Substitutions in a nanobody designed against a bacterial YgjP-like metallopeptidase domain-containing protein

Target sequence: MSNKEFKDRVLSWAKIINVNPKEIQIRKMKRKWASCSSNGRLSFNEELLCQSLEFIDYVIVHELLHLRYPTHNKMFKLMLDIYLKEAEKIK

Starting nanobody, numbered sequentially like the target: QVQLQESGGGLVQPGGSLRLSCAASGSDIDYYNMGWYRQAPGKQREQVATIHLKSYLSYADSVKGRFTISRDNAKNTVYLQMNSLKPEDTAVYYCNAWDSDSLDLSGESWGQGTQVTVSS

Structure prediction before any mutation:
């Protein structure tokens, strides 16, 4: 997957989830798949682009949800499950 | 920390089947994203299959329709059922676990690996 295709996919998910990331970065990351800054910048490991689409969507949805739910509480986990089931339908 | 022990590897003819097991100890697998990776000689380690949360599955395109990841919480074990094996599936297969609440891999665990060889 190219950087452009990946960023377009993040923005598509952002529209579905109804969040607005301030910035999307693809960079070399050590021992992380992604991170979300307090000001809404999402960073993704460049190695993620070589993974399966299902894994890519898992990481994208996980990080986008942090723009609304800062911690891994019950609501975060519930919403993650709901959106990942939507990903299976969109295929 | 969770400790992982793979088993079930071996030598099999093309078209054959194997079932790999990854027994976990020291913690409950419910707290982890679990997966199988493989590394062939001279190649980088690649994703084979992962199970996220309770039931969100990912498969490499090269194994879709042939391999199935599953888990048995009562036995604290993850399985990889490998059907229609090809010589290209020859590799050391590794079990991996990382915290289901985080995308930070600093606390991830790996098994020692089990050899799968597919040859005529």
């Amino acid at each position: 997957m190219s950087n452009k295709e990946f960023k377009d996919r993040v923005l598509s998910w952002a529209k579905i989830i109804n969040v607005n990331p301030k910035e999307i970065q693809i960079r070399k990351m050590k021992r992380k798949w992604a991170s979300c800054s307090s000001n809404g910048r999402l960073s993704f490991n460049e190695e993620l682009l070589c993974q399966s689409l299902e894994f890519i969507d898992y990481v994208i949805v996980h990080e986008l949800l942090h723009l609304r739910y800062p911690t891994h509480n019950k609501m975060f986990k519930l919403m993650l499950d709901i959106y990942l089931k939507e990903a299976e339908k969109i295929k | 920390q969770v400790q992982l022990q793979e088993s079930g590897g071996g030598l099999v003819q093309p078209g054959g089947s194997l079932r790999l097991s990854c027994a976990a100890s020291g913690s409950d697998i419910d707290y982890y994203n679990m997966g199988w990776y493989r590394q062939a000689p001279g190649k980088q380690r690649e994703q084979v299959a992962t199970i996220h949360l309770k039931s969100y599955l990912s498969y490499a395109d090269s194994v879709k329709g042939r391999f199935t990841i599953s888990r048995d919480n009562a036995k604290n074990t993850v399985y990889l059922q490998m059907n229609s094996l090809k010589p290209e599936d020859t590799a050391v297969y590794y079990c991996n676990a990382w915290d289901s609440d985080s995308l930070d891999l600093s606390g991830e665990s790996w098994g020692q690996g089990t050899q799968v060889t597919v040859s005529s």

None of these nanobodies was made or assayed, and all structures and effects on binding are predictions.

The first design, S100D in CDR3, was inferior to the starting nanobody by the score. The serine had only grazed target Y58, yet with aspartate no reliable complex was obtained. A charge may have been poorly accommodated there, although so light a contact did not explain the result.

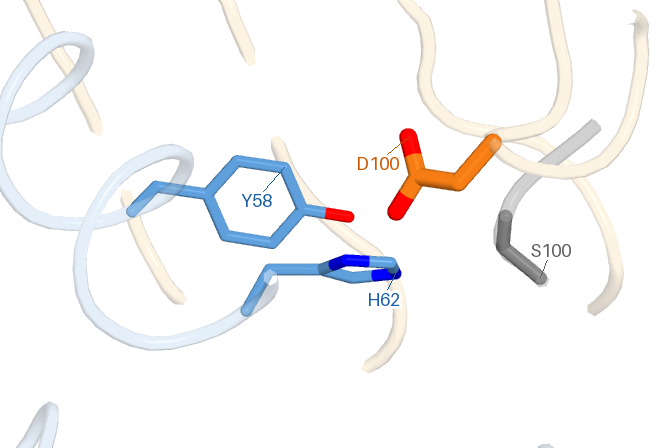
S100D superimposed on the earlier pose near target Y58 and H62, with the old side chain in gray, the new one in orange and target residues in blue. Dashes in these pictures mark polar contacts in a single prediction; the description keeps to bonds found in a majority of the models.

H52L, in CDR2, came out ahead in the prediction and became the incumbent. Like histidine, leucine lay against target F55 and Y58, and a fully nonpolar side chain presumably suited these helical aromatics better. Binder T50 and L53 also gained contacts with target F55 and Y58, respectively, while binder Y56 lost a hydrogen bond to the target E54 backbone.

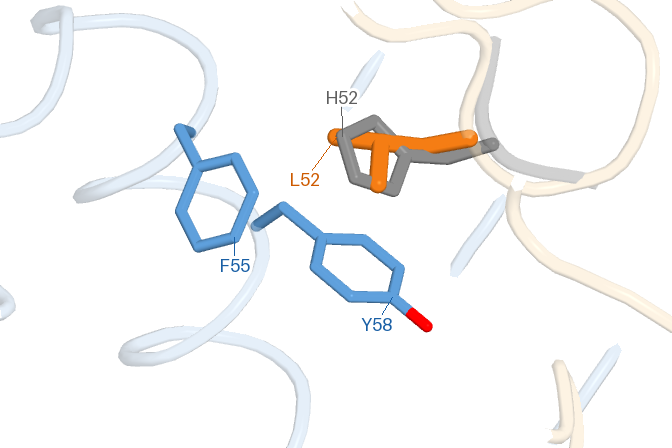
H52L beside target F55 and Y58.

The CDR3 pair W98F+G107S was computed to be unfavorable. Phenylalanine retained the tryptophan's contacts with target W33 and F55, and position 107 stayed off the target. Elsewhere, binder S58 lost a hydrogen bond to the target F55 backbone, and binder K64 approached the like-charged target K91. Neither substitution could be blamed individually.

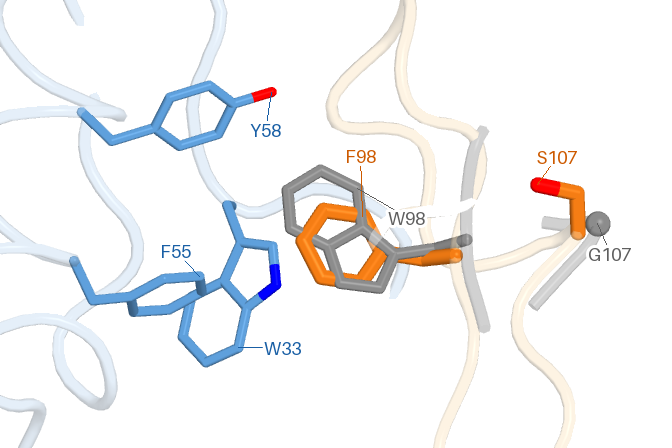
W98F+G107S with target W33, F55 and Y58.

L52D+L53F+L105D fell far behind the incumbent in the prediction, yielding no dependable pose. The two CDR2 leucines had covered target F55, Y58 and L80, while L105 in CDR3 had rested along the target loop R31 to W33. Placing a carboxylate against aromatic rings was a plausible cost, but the three changes were not separated.

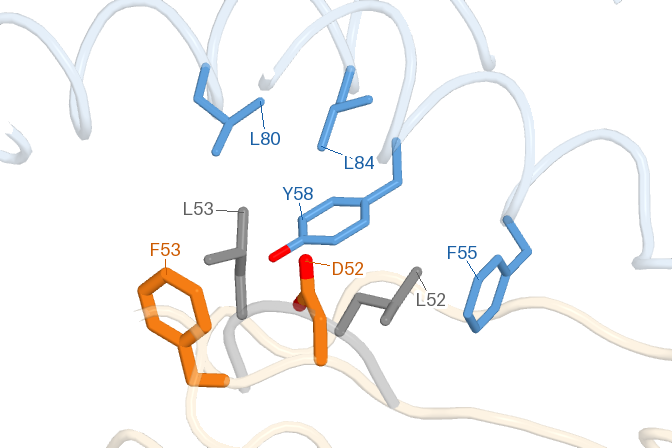
L52D and L53F overlaid on the earlier pose, with target F55, Y58, L80 and L84.

L105K+E108Y, both in CDR3, proved far superior by the score and was carried forward. Lysine preserved the leucine's main-chain hydrogen bond to target R31 and its packing along R31, K32 and W33, and added a salt bridge to target E47. Tyrosine brushed target W33 and F55, where the glutamate had held no stable contact in the incumbent. Binder Y31 also gained target K77, and L52 exchanged target F55 for E54. The improvement belonged to the pair.

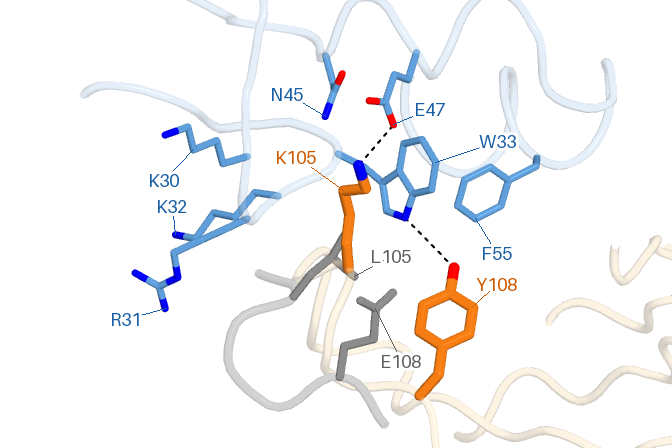
L105K+E108Y with target R31, K32, W33, E47 and F55.

Reversing the new charge with K105E was computed to be unfavorable. The main-chain bond to target R31 survived, but the salt bridge to target E47 disappeared, and packing along the loop shrank to W33 alone. Reduced packing, repulsion from E47, or both could have been responsible.

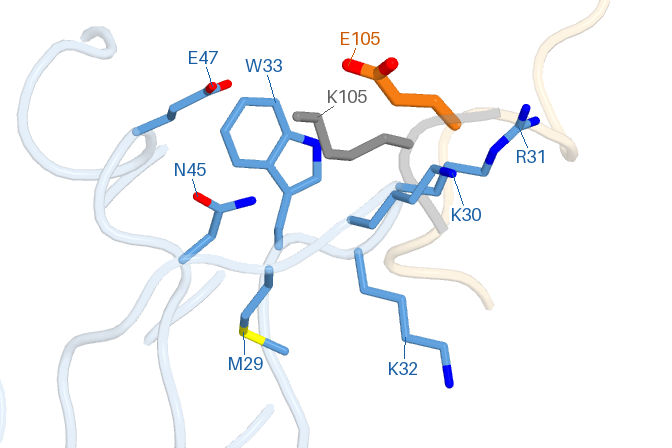
K105E beside target R31, K32, W33 and E47.

D101L+K105D also came out behind. In CDR3, leucine at 101 packed against target H72, F76 and K77 but gave up the aspartate's salt bridge to K77. Aspartate at 105 paired with target R31 instead of E47 and no longer lay against K32 or W33. That loss resembled the effect of K105E, so the cost of D101L itself remained unknown.

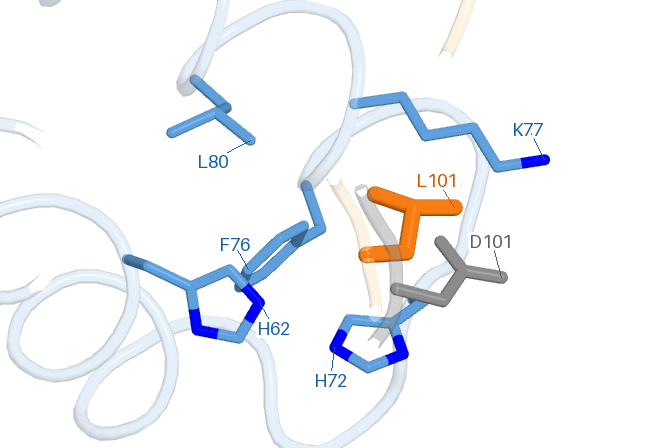
D101L among target H62, H72, F76 and K77.

With K54S in CDR2, the design was superior by the score and replaced the incumbent. The lysine had leaned on target D81 without forming a salt bridge, whereas serine hydrogen-bonded to it through both side chain and backbone. A short hydroxyl donor apparently matched this helical carboxylate better than a long, flexible cation.

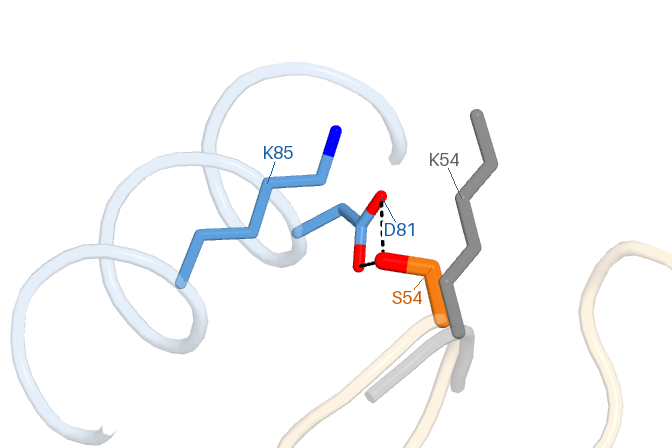
K54S near target D81 and K85.

The adjacent substitution S55G was computed to be strongly unfavorable. Serine had made only glancing contact with target K85 and E88, and glycine made none that persisted. Nevertheless, the pose shifted, and binder L52 left target E54 and Y58 while Y31 left target K77. The added flexibility of glycine may have unsettled CDR2, since the contacts at 55 seemed too light to account for the effect.

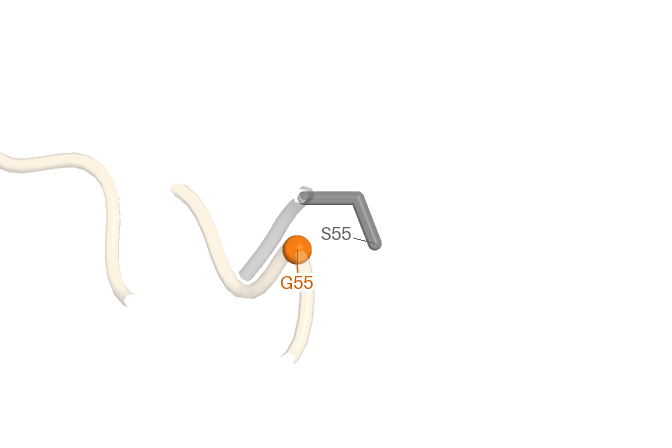
S55G with the earlier binder laid onto the new pose, and no target residue close enough to be drawn.

K105I came out level with the incumbent, and lysine was retained. Isoleucine lacked the salt bridge to target E47 but kept the main-chain bond and the packing on target R31, K32 and W33. The salt bridge therefore appeared dispensable, and was unlikely by itself to explain the earlier gain from L105K+E108Y.

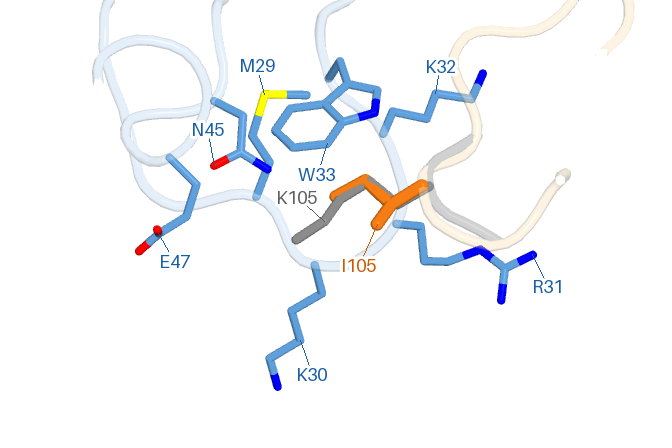
K105I beside target R31, K32, W33 and E47.

L52M+L57N+L103F was far inferior by the score. In CDR2, methionine scarcely reached target Y58, and asparagine lost the leucine's packing on target E88 and its backbone bonds to E88 and K91. In CDR3, phenylalanine kept most of the contacts at 103, exchanging target A34 for Y58. The pose shifted and binder L53 left target L80 and D81, suggesting that a weakened CDR2 contributed.

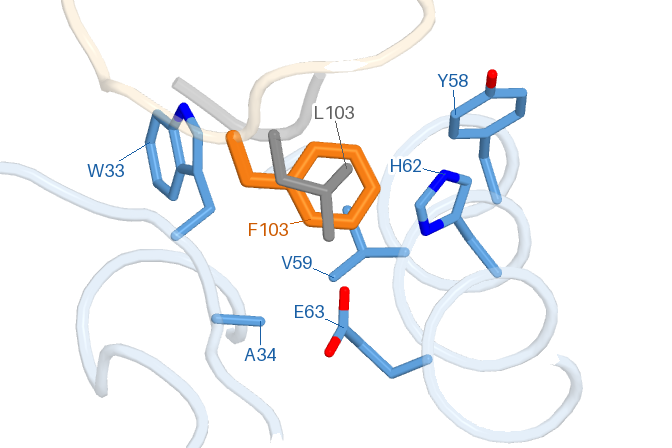
L103F among target W33, A34, Y58, V59, H62 and E63.

For Y31M+D101G+L103Y, the prediction was again strongly unfavorable. Methionine in CDR1 still touched target K77. Glycine lost the salt bridge to that lysine and the packing on target H72, although binder D99 took up pairing with K77. Tyrosine at 103 hydrogen-bonded to target E63 but lost contact with V59 and the main-chain bond to W33. The ring may have fitted this site poorly, but its effect was not isolated.

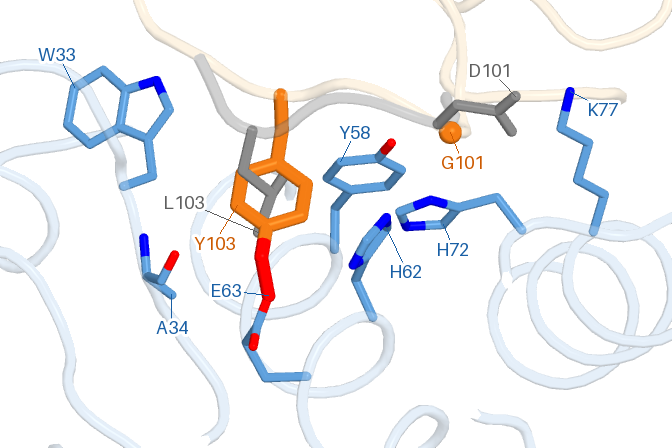
L103Y and D101G with target W33, H62, E63, H72 and K77.

Y56F+D104N+K105R came out far behind, without a credible complex. Though chemically conservative, the set removed the CDR2 hydroxyl that had bonded to target D57 and the CDR3 charge at 104 that had paired with target R31. It also put a bulkier cation at 105. Which change mattered most could not be determined.

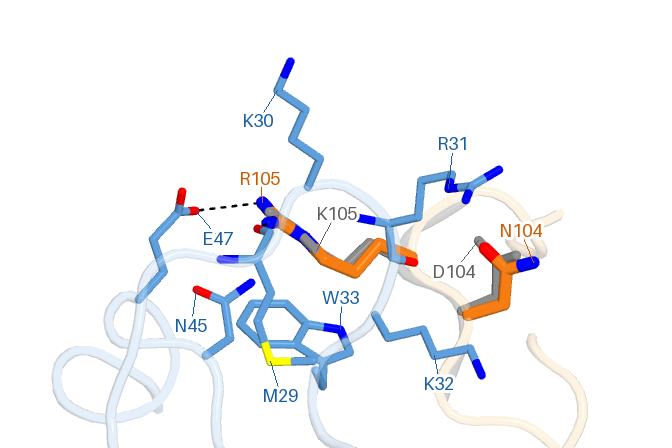
K105R and D104N with target R31, K32, W33 and E47.

The single substitution Y56E was far inferior by the score and likewise gave no trustworthy pose. Tyrosine had spanned target E54, D57, L84, A87 and E88. Glutamate probably failed to replace the ring's broad packing while bringing a negative charge among three target carboxylates.

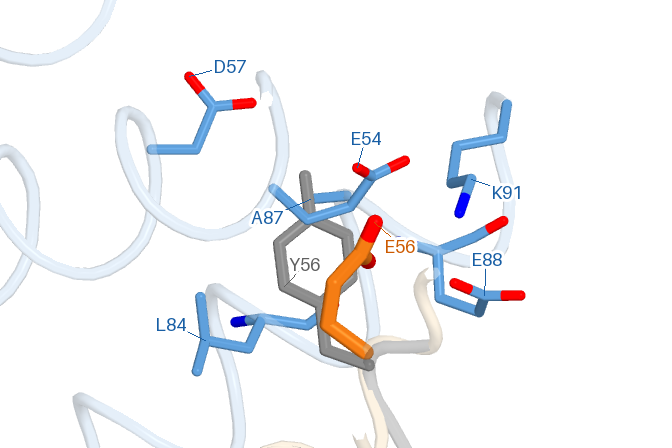
Y56E overlaid on the earlier pose, with target E54, D57, L84, A87 and E88.

L52F+S55R+L57Y, all in CDR2, was computed to be favorable and became the incumbent. Phenylalanine lay against target F55 and Y58, where leucine had contacted E54 and Y58. Arginine packed on target K85, which serine had only skimmed, and tyrosine preserved the contacts of position 57 with target E88 and K91. Binder Y56 traded its bond to target D57 for one to the E54 backbone. Fuller packing, including ring against ring, may have helped, though no substitution could be credited alone.

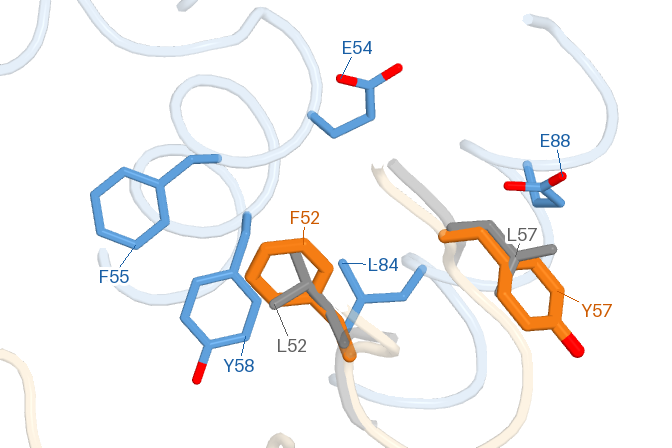
L52F and L57Y with target E54, F55, Y58, L84 and E88.

F52V+K105R ended far behind in the prediction. The smaller valine kept target Y58 but lost F55. Arginine retained the salt bridge to target E47 and added bonds to the target M29 and K30 backbone, but no longer packed on K32. Binder Y31, N33 and L53 also lost contacts. Thinner packing at either substituted site could have outweighed the new hydrogen bonds.

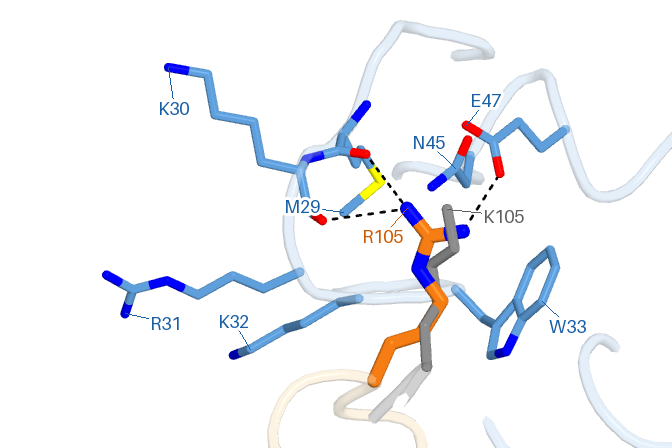
K105R beside target M29, K30, R31, K32, W33 and E47.

L53I+Y56K was computed to be strongly unfavorable, and no reliable pose emerged. Leucine had rested on target L80, D81 and L84, and tyrosine on target E54, L84, A87, E88 and K91. Together with Y56E, this suggested that neither charge could stand in for the ring, although the altered branching at 53 may also have contributed.

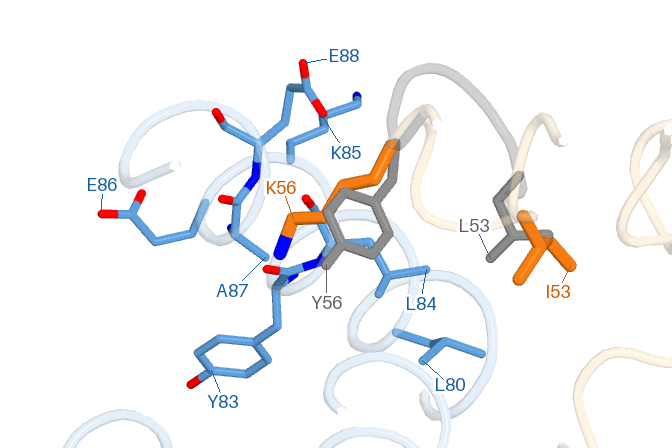
Y56K and L53I overlaid on the earlier pose, with target L80, L84, A87 and E88.

The best design overall carried H52F+K54S+S55R+L57Y+L105K+E108Y. It was far superior to the starting nanobody by the score, and its interface was predicted with confidence.

Final sequence: QVQLQESGGGLVQPGGSLRLSCAASGSDIDYYNMGWYRQAPGKQREQVATIFLSRYYSYADSVKGRFTISRDNAKNTVYLQMNSLKPEDTAVYYCNAWDSDSLDKSGYSWGQGTQVTVSS

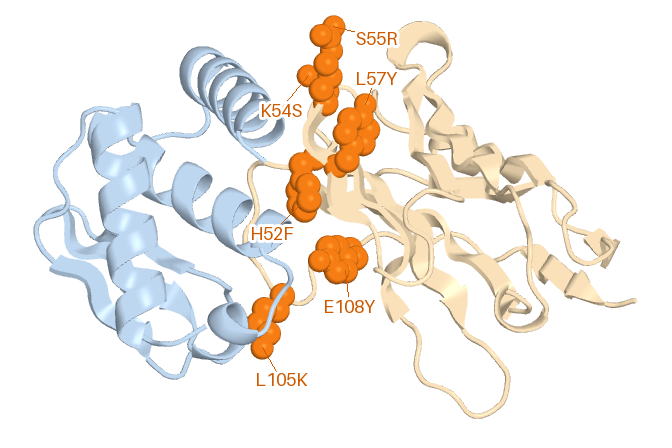
The final complex, with the target in pale blue, the binder in pale orange and side chains that differ from the start as orange spheres.

Overall, the predictions favored a binder that covered the target helices with CDR2 and ran along the target's R31 to W33 stretch with CDR3. In CDR2, they favored a sizeable nonpolar residue at 52, leucine or phenylalanine, against target Y58 and its neighbors, and serine at 54 to hydrogen-bond with target D81. The best design also retained L53 against target L80 and L84 and the broad ring of Y56 against L84 to E88, with R55 and Y57 supported only as part of a combination. In CDR3, position 105 suited lysine or isoleucine, both of which packed along target R31 to W33, and the salt bridge to target E47 was optional. Binder D101, paired with target K77, and L103, against target V59, H62 and E63, were worth keeping, although they were only altered alongside other residues. The clearest predicted liabilities were acidic side chains at 56, 100 and 105, and glycine at 55.